Engineer: The target is shikimate kinase from Marinilabiliaceae, possibly one domain of it, and the binder is a 68-residue minibinder. Shikimate kinase uses ATP to phosphorylate shikimate on the route to aromatic amino acids.
Target sequence: MKQPIYLIGFMGSGKTTFGKLLAKALNYEFIDLDHFIEKEQQATISELFEKYGEEGFRDLEKKAIKSTSHLRNHVIATGGGAPCFFDNMDIMNGLGTTIYLKLEPEALAGRLLPGMSHRPLIAGKSPSELLFFIETKLAERAPFYEKAKLIVDSSGLTPEDTVRIVLKALG
Starting binder sequence: NDEEVYELNPPPDPDGRRFLMGIVRRGVDGRPILILISRDRDGRLRIEVIPLTEREAAFMRRLLRRLQ
How does the starting design sit?

Analyst: Its fourth strand runs beside the target's strand L150 to D153. The binder's L45 makes backbone H-bonds with the target's K149 and I151, and I47 does so with I151 and D153. The I47 side chain also packs against the target's L150, V152, I165, V166 and A169. Around this core, the binder's E3 and R25 form salt bridges with the target's R164 and D161, R46 pairs with E146, and V28 and V49 lie against the loop around L157. Every effect discussed here is judged by an interface score from a structure prediction model; structures and outcomes alike are computed, not measured.

Engineer: The first mutant carries two mutations, I to L at position 37 and R to L at position 44. What happens?

Analyst: Predicted binding is strongly reduced, so the template stays as it was. On the third strand, L37 still packs on the target's A169, as I37 does. On the fourth, R44 H-bonds to the backbone of the target's E146 and packs on K147; L44 only packs on K149. A likely factor is that leucine's side chain cannot H-bond, though the two mutations are not separated.

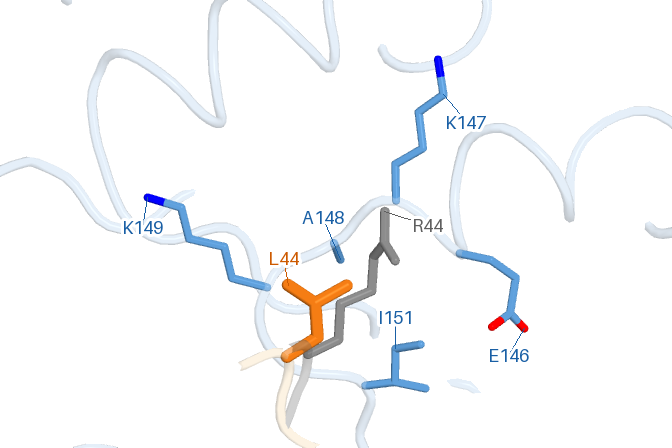
Close-up of R44L, with the old side chain in gray, the new one in orange and target residues including E146, K147 and K149 in blue. Throughout, dashed lines are the polar contacts of just the one model drawn; the text follows the consensus of the predictions, so the two can differ.

Engineer: Next, a triple mutant: I to W at position 35, E to D at position 48 and V to I at position 49.

Analyst: This one is predicted to impair binding severely, and the template is kept. In the template, I35 packs on the target's L157 and I165, V49 packs on S154 and L157, and E48 makes only marginal contact with D153. The mutant has no reliable predicted placement, so its new contacts can't be read. Tryptophan's bulk at position 35 may be hard to fit, but that is an inference about one mutation among three.

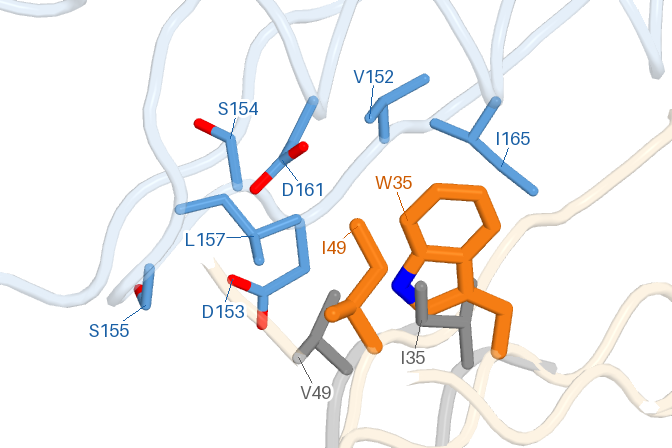
Close-up of V49I and I35W, with target residues including S154, L157 and I165.

Engineer: Now R to N at position 44, together with I to L at position 47.

Analyst: Predicted binding is reduced, and the template does not change. N44 loses the H-bond to the backbone of the target's E146 and packs on K149 instead. L47 keeps its backbone H-bonds with I151 and D153, but its side chain no longer packs on L150 or A169. New packing by the binder's I23 on I165 and R25 on L157 does not make up the difference. Asparagine is shorter than arginine, which may explain the lost H-bond.

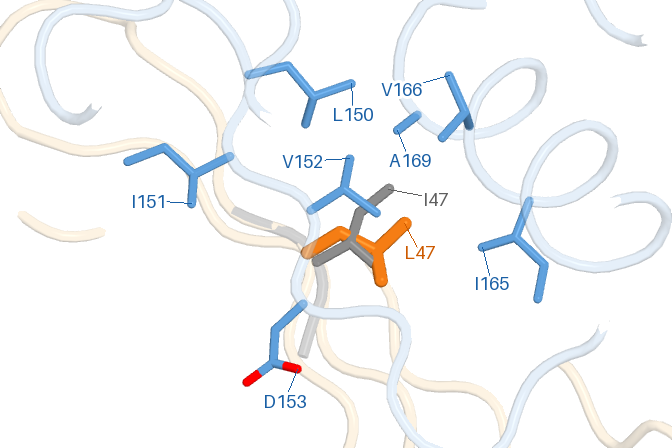
Close-up of I47L, with target residues including L150, V152, I165 and A169.

Engineer: What about R to W at position 25 with R to L at position 46?

Analyst: The pair is predicted to impair binding, so neither mutation is carried forward. Both arginines give up salt bridges: R25 with the target's D161, and R46 with E146. W25 packs on L157 and D161, and L46 still packs on I151. The binder's E3 gains a salt bridge with K168, while I35 loses its packing on L157. The plain inference is that uncharged side chains cannot replace the lost ion pairs.

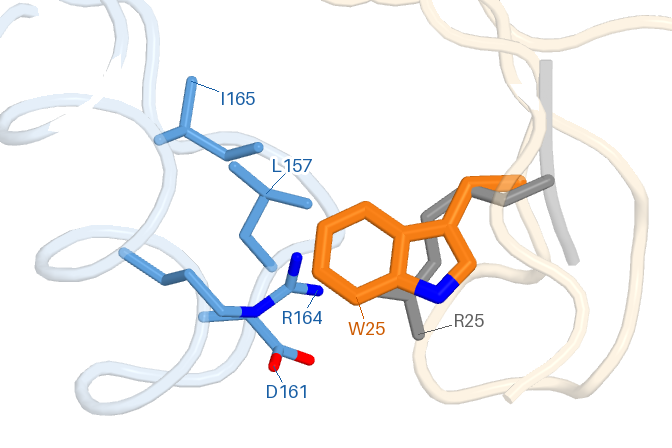
Close-up of R25W, with target residues L157, D161, R164 and I165.

Engineer: The next mutant has R to Q at position 44 and V to T at position 49.

Analyst: Predicted binding is improved, and both mutations enter the template. Q44 H-bonds to the backbone of the target's E146 and A148 and packs on I151, where R44 reached only the E146 backbone. T49 trades V49's packing on S154 and L157 for H-bonds to D153 and to the backbone of S155. The binder's R25 and I33 now pack on L157 as well. Both new side chains are polar and uncharged, which plausibly suits these H-bonds; which mutation matters more is unknown.

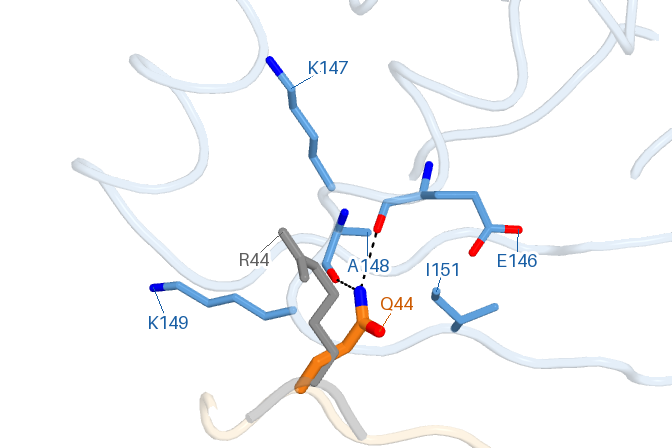
Close-up of R44Q, with target residues including E146, A148 and I151.

Engineer: From that template, try Q to H at position 44 and T to L at position 49.

Analyst: Binding is predicted to be weaker, and the template holds. H44 keeps the H-bond to the A148 backbone but loses the one to E146, and packs on K147. L49 packs on the target's D153, G156 and L157 but gives up both of T49's H-bonds. Leucine has no polar group to replace them, a probable part of the loss.

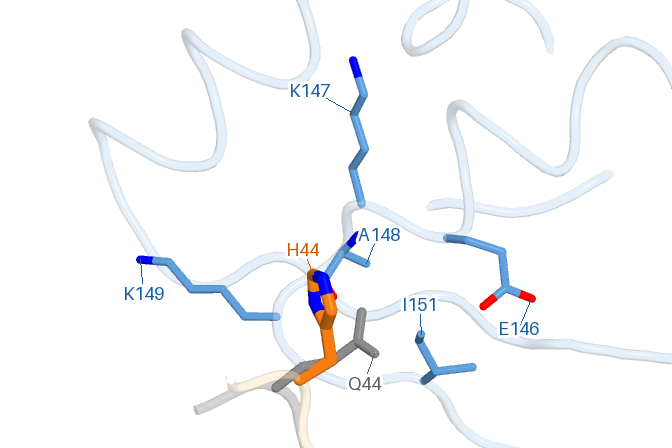
Close-up of Q44H, with target residues including E146, K147 and A148.

Engineer: Then three at once: E to A at position 3, G to L at position 27 and Q to D at position 44.

Analyst: Predicted binding drops sharply, and the template is retained. In it, E3 forms a salt bridge with the target's R164, G27 scarcely meets G156, and Q44 holds the E146 and A148 backbones. The model gives no trustworthy placement for the mutant, so the new contacts are unknown. One certain point is that alanine has no charge with which to keep the salt bridge to R164; how much that contributes can't be told.

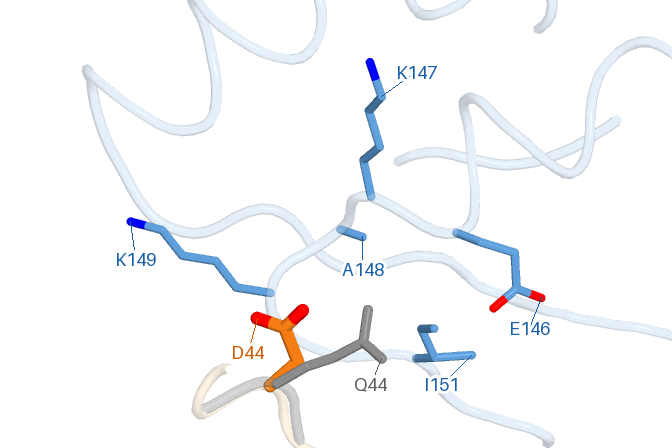
Close-up of Q44D, the mutant laid onto the earlier design's pose, with target residues including E146, A148 and I151.

Engineer: How does the template take I to V at position 47 and T to R at position 49?

Analyst: Badly: the combination is predicted to impair binding by a wide margin, and the template stays. I47 has the broadest packing in the interface, and T49 H-bonds to D153 and the S155 backbone. No dependable pose exists for the mutant. Valine is smaller than isoleucine and would probably fill the pocket less well, but arginine arrives at the same time, so the blame can't be assigned.

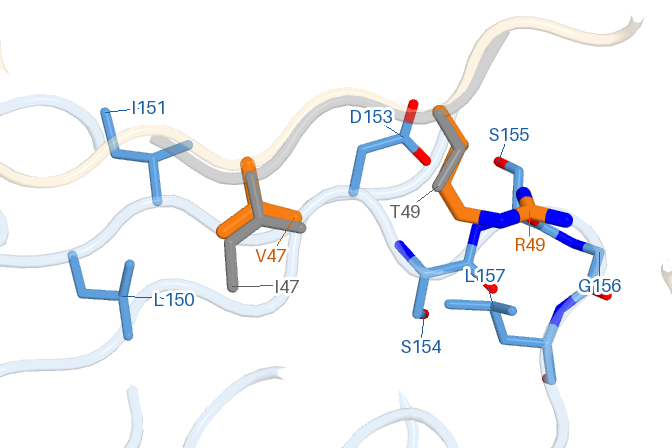
Close-up of I47V and T49R, the mutant laid onto the earlier design's pose, with target residues including I151, D153 and S155.

Engineer: The following mutant combines V to Q at position 28, I to N at position 37 and I to K at position 47.

Analyst: Predicted binding is greatly reduced, leaving the template in place. V28 packs on the target's G156, L157 and T158, I37 on A169, and I47 on the hydrophobic group from L150 to A169. The mutant's own pose is too uncertain to read. All three mutations put polar or charged side chains where hydrophobic ones pack, a reasonable suspect for the loss as a whole.

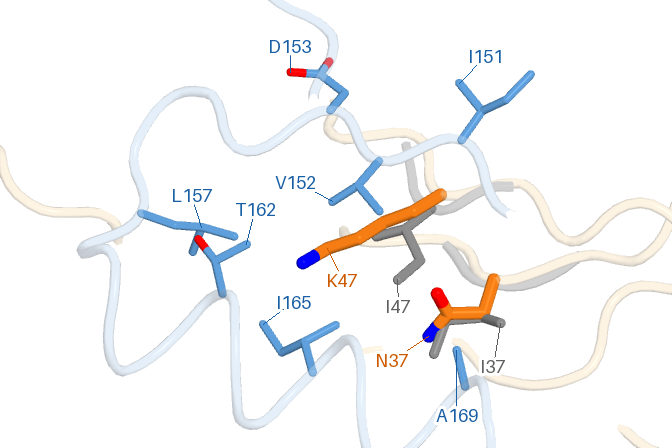
Close-up of I47K and I37N, the mutant laid onto the earlier design's pose, with target residues including V152, I165 and A169.

Engineer: Position 28 comes up again, now V to T, alongside I to V at position 35.

Analyst: Predicted binding is improved, and T28 and V35 join the template. T28 retains everything V28 has: the backbone H-bond with the target's G156 and packing on G156, L157 and T158. V35 still packs on I165 but lets go of L157, while the binder's I23 now packs on I165 too. These modest contact changes do not clearly explain the gain, nor show which mutation drives it.

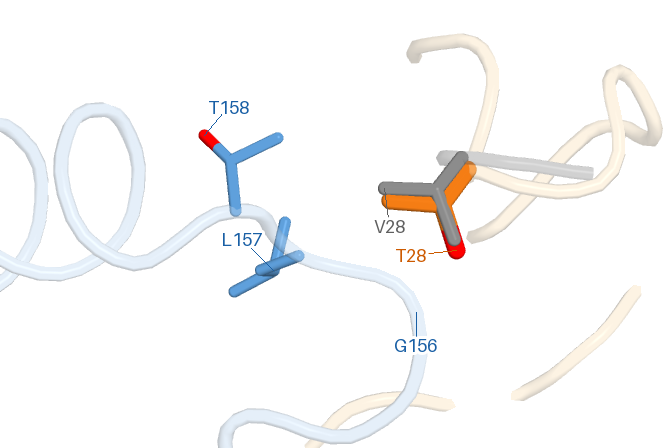
Close-up of V28T, with target residues G156, L157 and T158.

Engineer: Next to the strand pairing, the mutations are L to F at position 45 and R to W at position 46.

Analyst: Together they are predicted to impair binding heavily, and the template is unchanged. F45 shows the same contacts as L45: backbone H-bonds with the target's K149 and I151, and packing on L150. W46 still packs on I151 but loses R46's salt bridge with E146. That lost charge pair is the visible difference, though the larger aromatic side chains may also fit poorly.

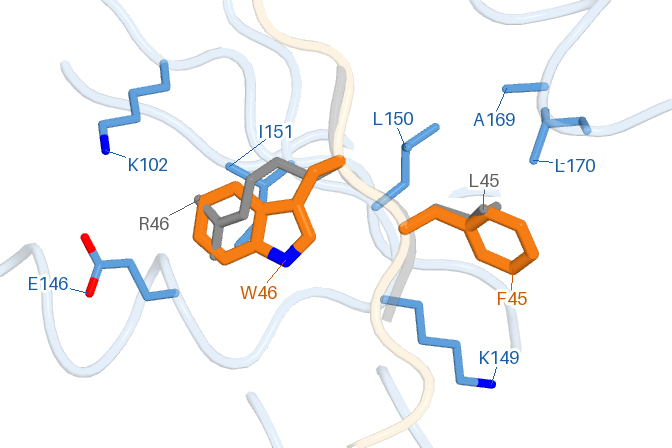
Close-up of L45F and R46W, with target residues including K102, E146, L150 and I151.

Engineer: What do I to W at position 23 and G to H at position 27 do?

Analyst: They lower predicted binding by a large amount, so the template remains. W23 packs on the target's I165 just as I23 does, and H27 packs on G156, which G27 hardly meets. Elsewhere, the binder's E3 loses its salt bridge with R164, M21 its packing on K168 and T28 its packing on G156. Two much bulkier side chains may be shifting their neighbours, but this mutant can't show which one is responsible.

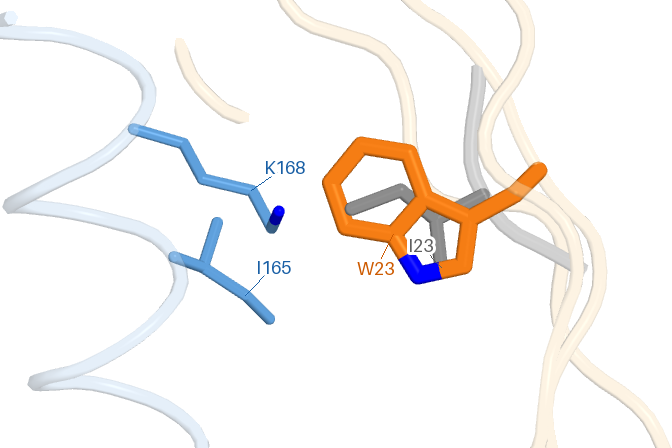
Close-up of I23W, with target residues I165 and K168.

Engineer: Now Q to M at position 44 and L to D at position 45.

Analyst: Predicted binding is severely reduced, and the template carries on. Q44 provides the H-bonds to the E146 and A148 backbones, while L45 packs on the target's L150 and pairs through its backbone with K149 and I151. The mutant's placement is unresolved. An aspartate facing hydrophobic L150 is a likely problem, though methionine at position 44 may contribute.

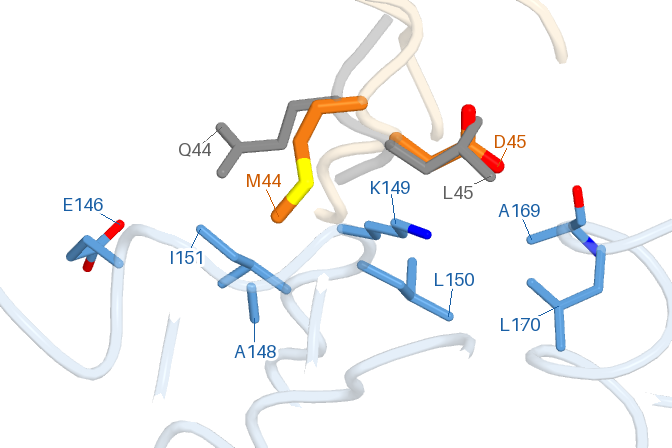
Close-up of Q44M and L45D, the mutant laid onto the earlier design's pose, with target residues including E146, A148, L150 and I151.

Engineer: Position 23 returns with I to K, paired with E to S at position 48.

Analyst: This mutant is predicted to impair binding, and the template is kept. K23 has no lasting contact with the target, whereas I23 packs on I165. S48, like E48, makes only slight contact with D153. The binder's E3 also loses its salt bridge with R164. A charged lysine is a poor substitute for isoleucine against I165, which probably accounts for some of the loss.

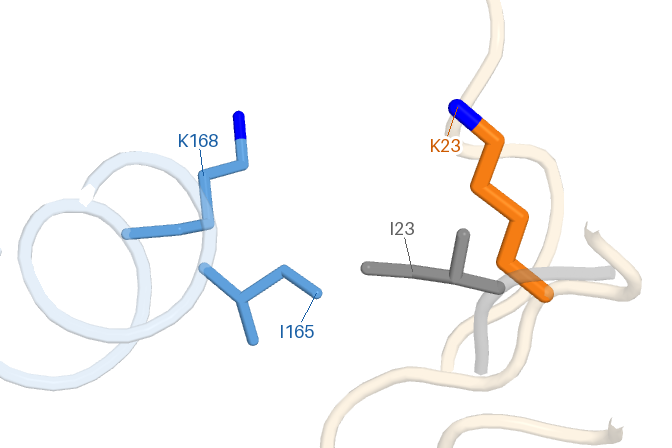
Close-up of I23K, with target residues I165 and K168.

Engineer: And T to Q at position 28 with T to D at position 49?

Analyst: Predicted binding falls steeply, and the template stands. T28 packs on the target's G156, L157 and T158, and T49 H-bonds to D153 and the S155 backbone while packing on D153 and L157. The mutant has no pose firm enough to interpret. D49 would bring a negative charge near the target's negative D153, a plausible source of repulsion, but Q28 changes alongside it.

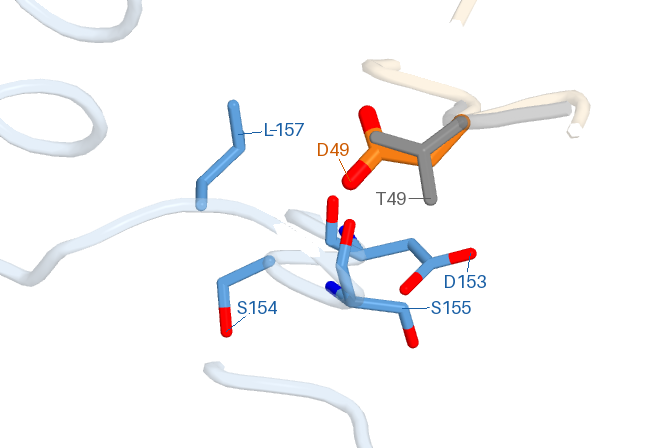
Close-up of T49D, the mutant laid onto the earlier design's pose, with target residues D153, S154, S155 and L157.

Engineer: Another triple: R to K at position 25, D to M at position 40 and E to H at position 48.

Analyst: The three are predicted to improve binding, and all enter the template. K25 keeps the salt bridge with the target's D161 and the packing on it, gives up L157, and is no longer listed close to the like-charged R164. Less repulsion there is a possible reason. M40 has no steady contact, as with D40, and H48 touches D153 only lightly, as E48 does. The binder's E3 gains a salt bridge with K168, though it now also sits near D161, and I23 adds packing on K168. The gain belongs to the set, not to any one mutation.

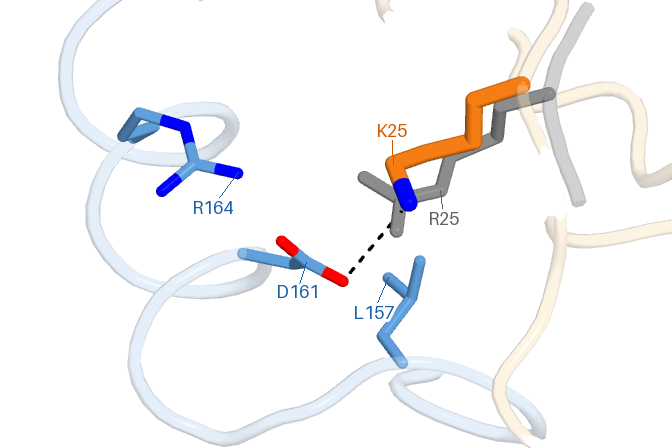
Close-up of R25K, with target residues L157, D161 and R164.

Engineer: Where does the template end up?

Analyst: This last template is the best design overall, with predicted binding much improved over the start. It differs by R25K, V28T, I35V, D40M, R44Q, E48H and V49T.
Final binder sequence: NDEEVYELNPPPDPDGRRFLMGIVKRGTDGRPILVLISRMRDGQLRIHTIPLTEREAAFMRRLLRRLQ

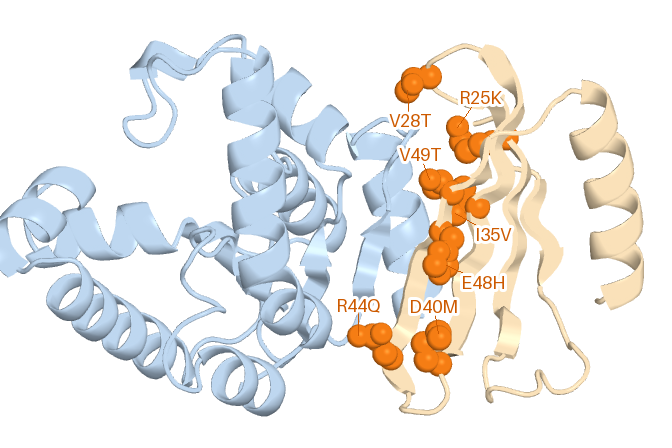
The whole final complex, with the target in pale blue, the binder in pale orange and the side chains that differ from the start as orange spheres.

Engineer: So what does this target want from a binder?

Analyst: The predictions favor a binder strand paired with the target's L150 to D153, with hydrophobic side chains at positions 45 and 47. Isoleucine at 47 is the safest choice: leucine, valine and lysine all appear in mutants with reduced predicted binding. At 45, leucine is retained, while phenylalanine and aspartate each appear in much weaker mutants.

Beside that core, position 44 favors glutamine, which reaches the E146 and A148 backbones; leucine, asparagine, histidine, aspartate and methionine all come with losses. Position 49 favors threonine, small and able to H-bond near D153 and S155, over isoleucine, leucine, arginine or aspartate.

Charge matters at the edges. The predictions favor a positive residue at 25 facing D161, arginine at 46 facing E146, and glutamate at 3 near R164 and K168. Position 28 accepts valine or threonine against the L157 loop, but both mutants with glutamine there do badly. Positions 23, 35 and 37 favor modest hydrophobic side chains, so avoid tryptophan at 23 or 35, lysine at 23 and asparagine at 37. Glycine at 27 is best left alone.

Most of these mutations are tested in company, so each preference is a lead rather than a proven rule. Whether the final design really binds remains unknown.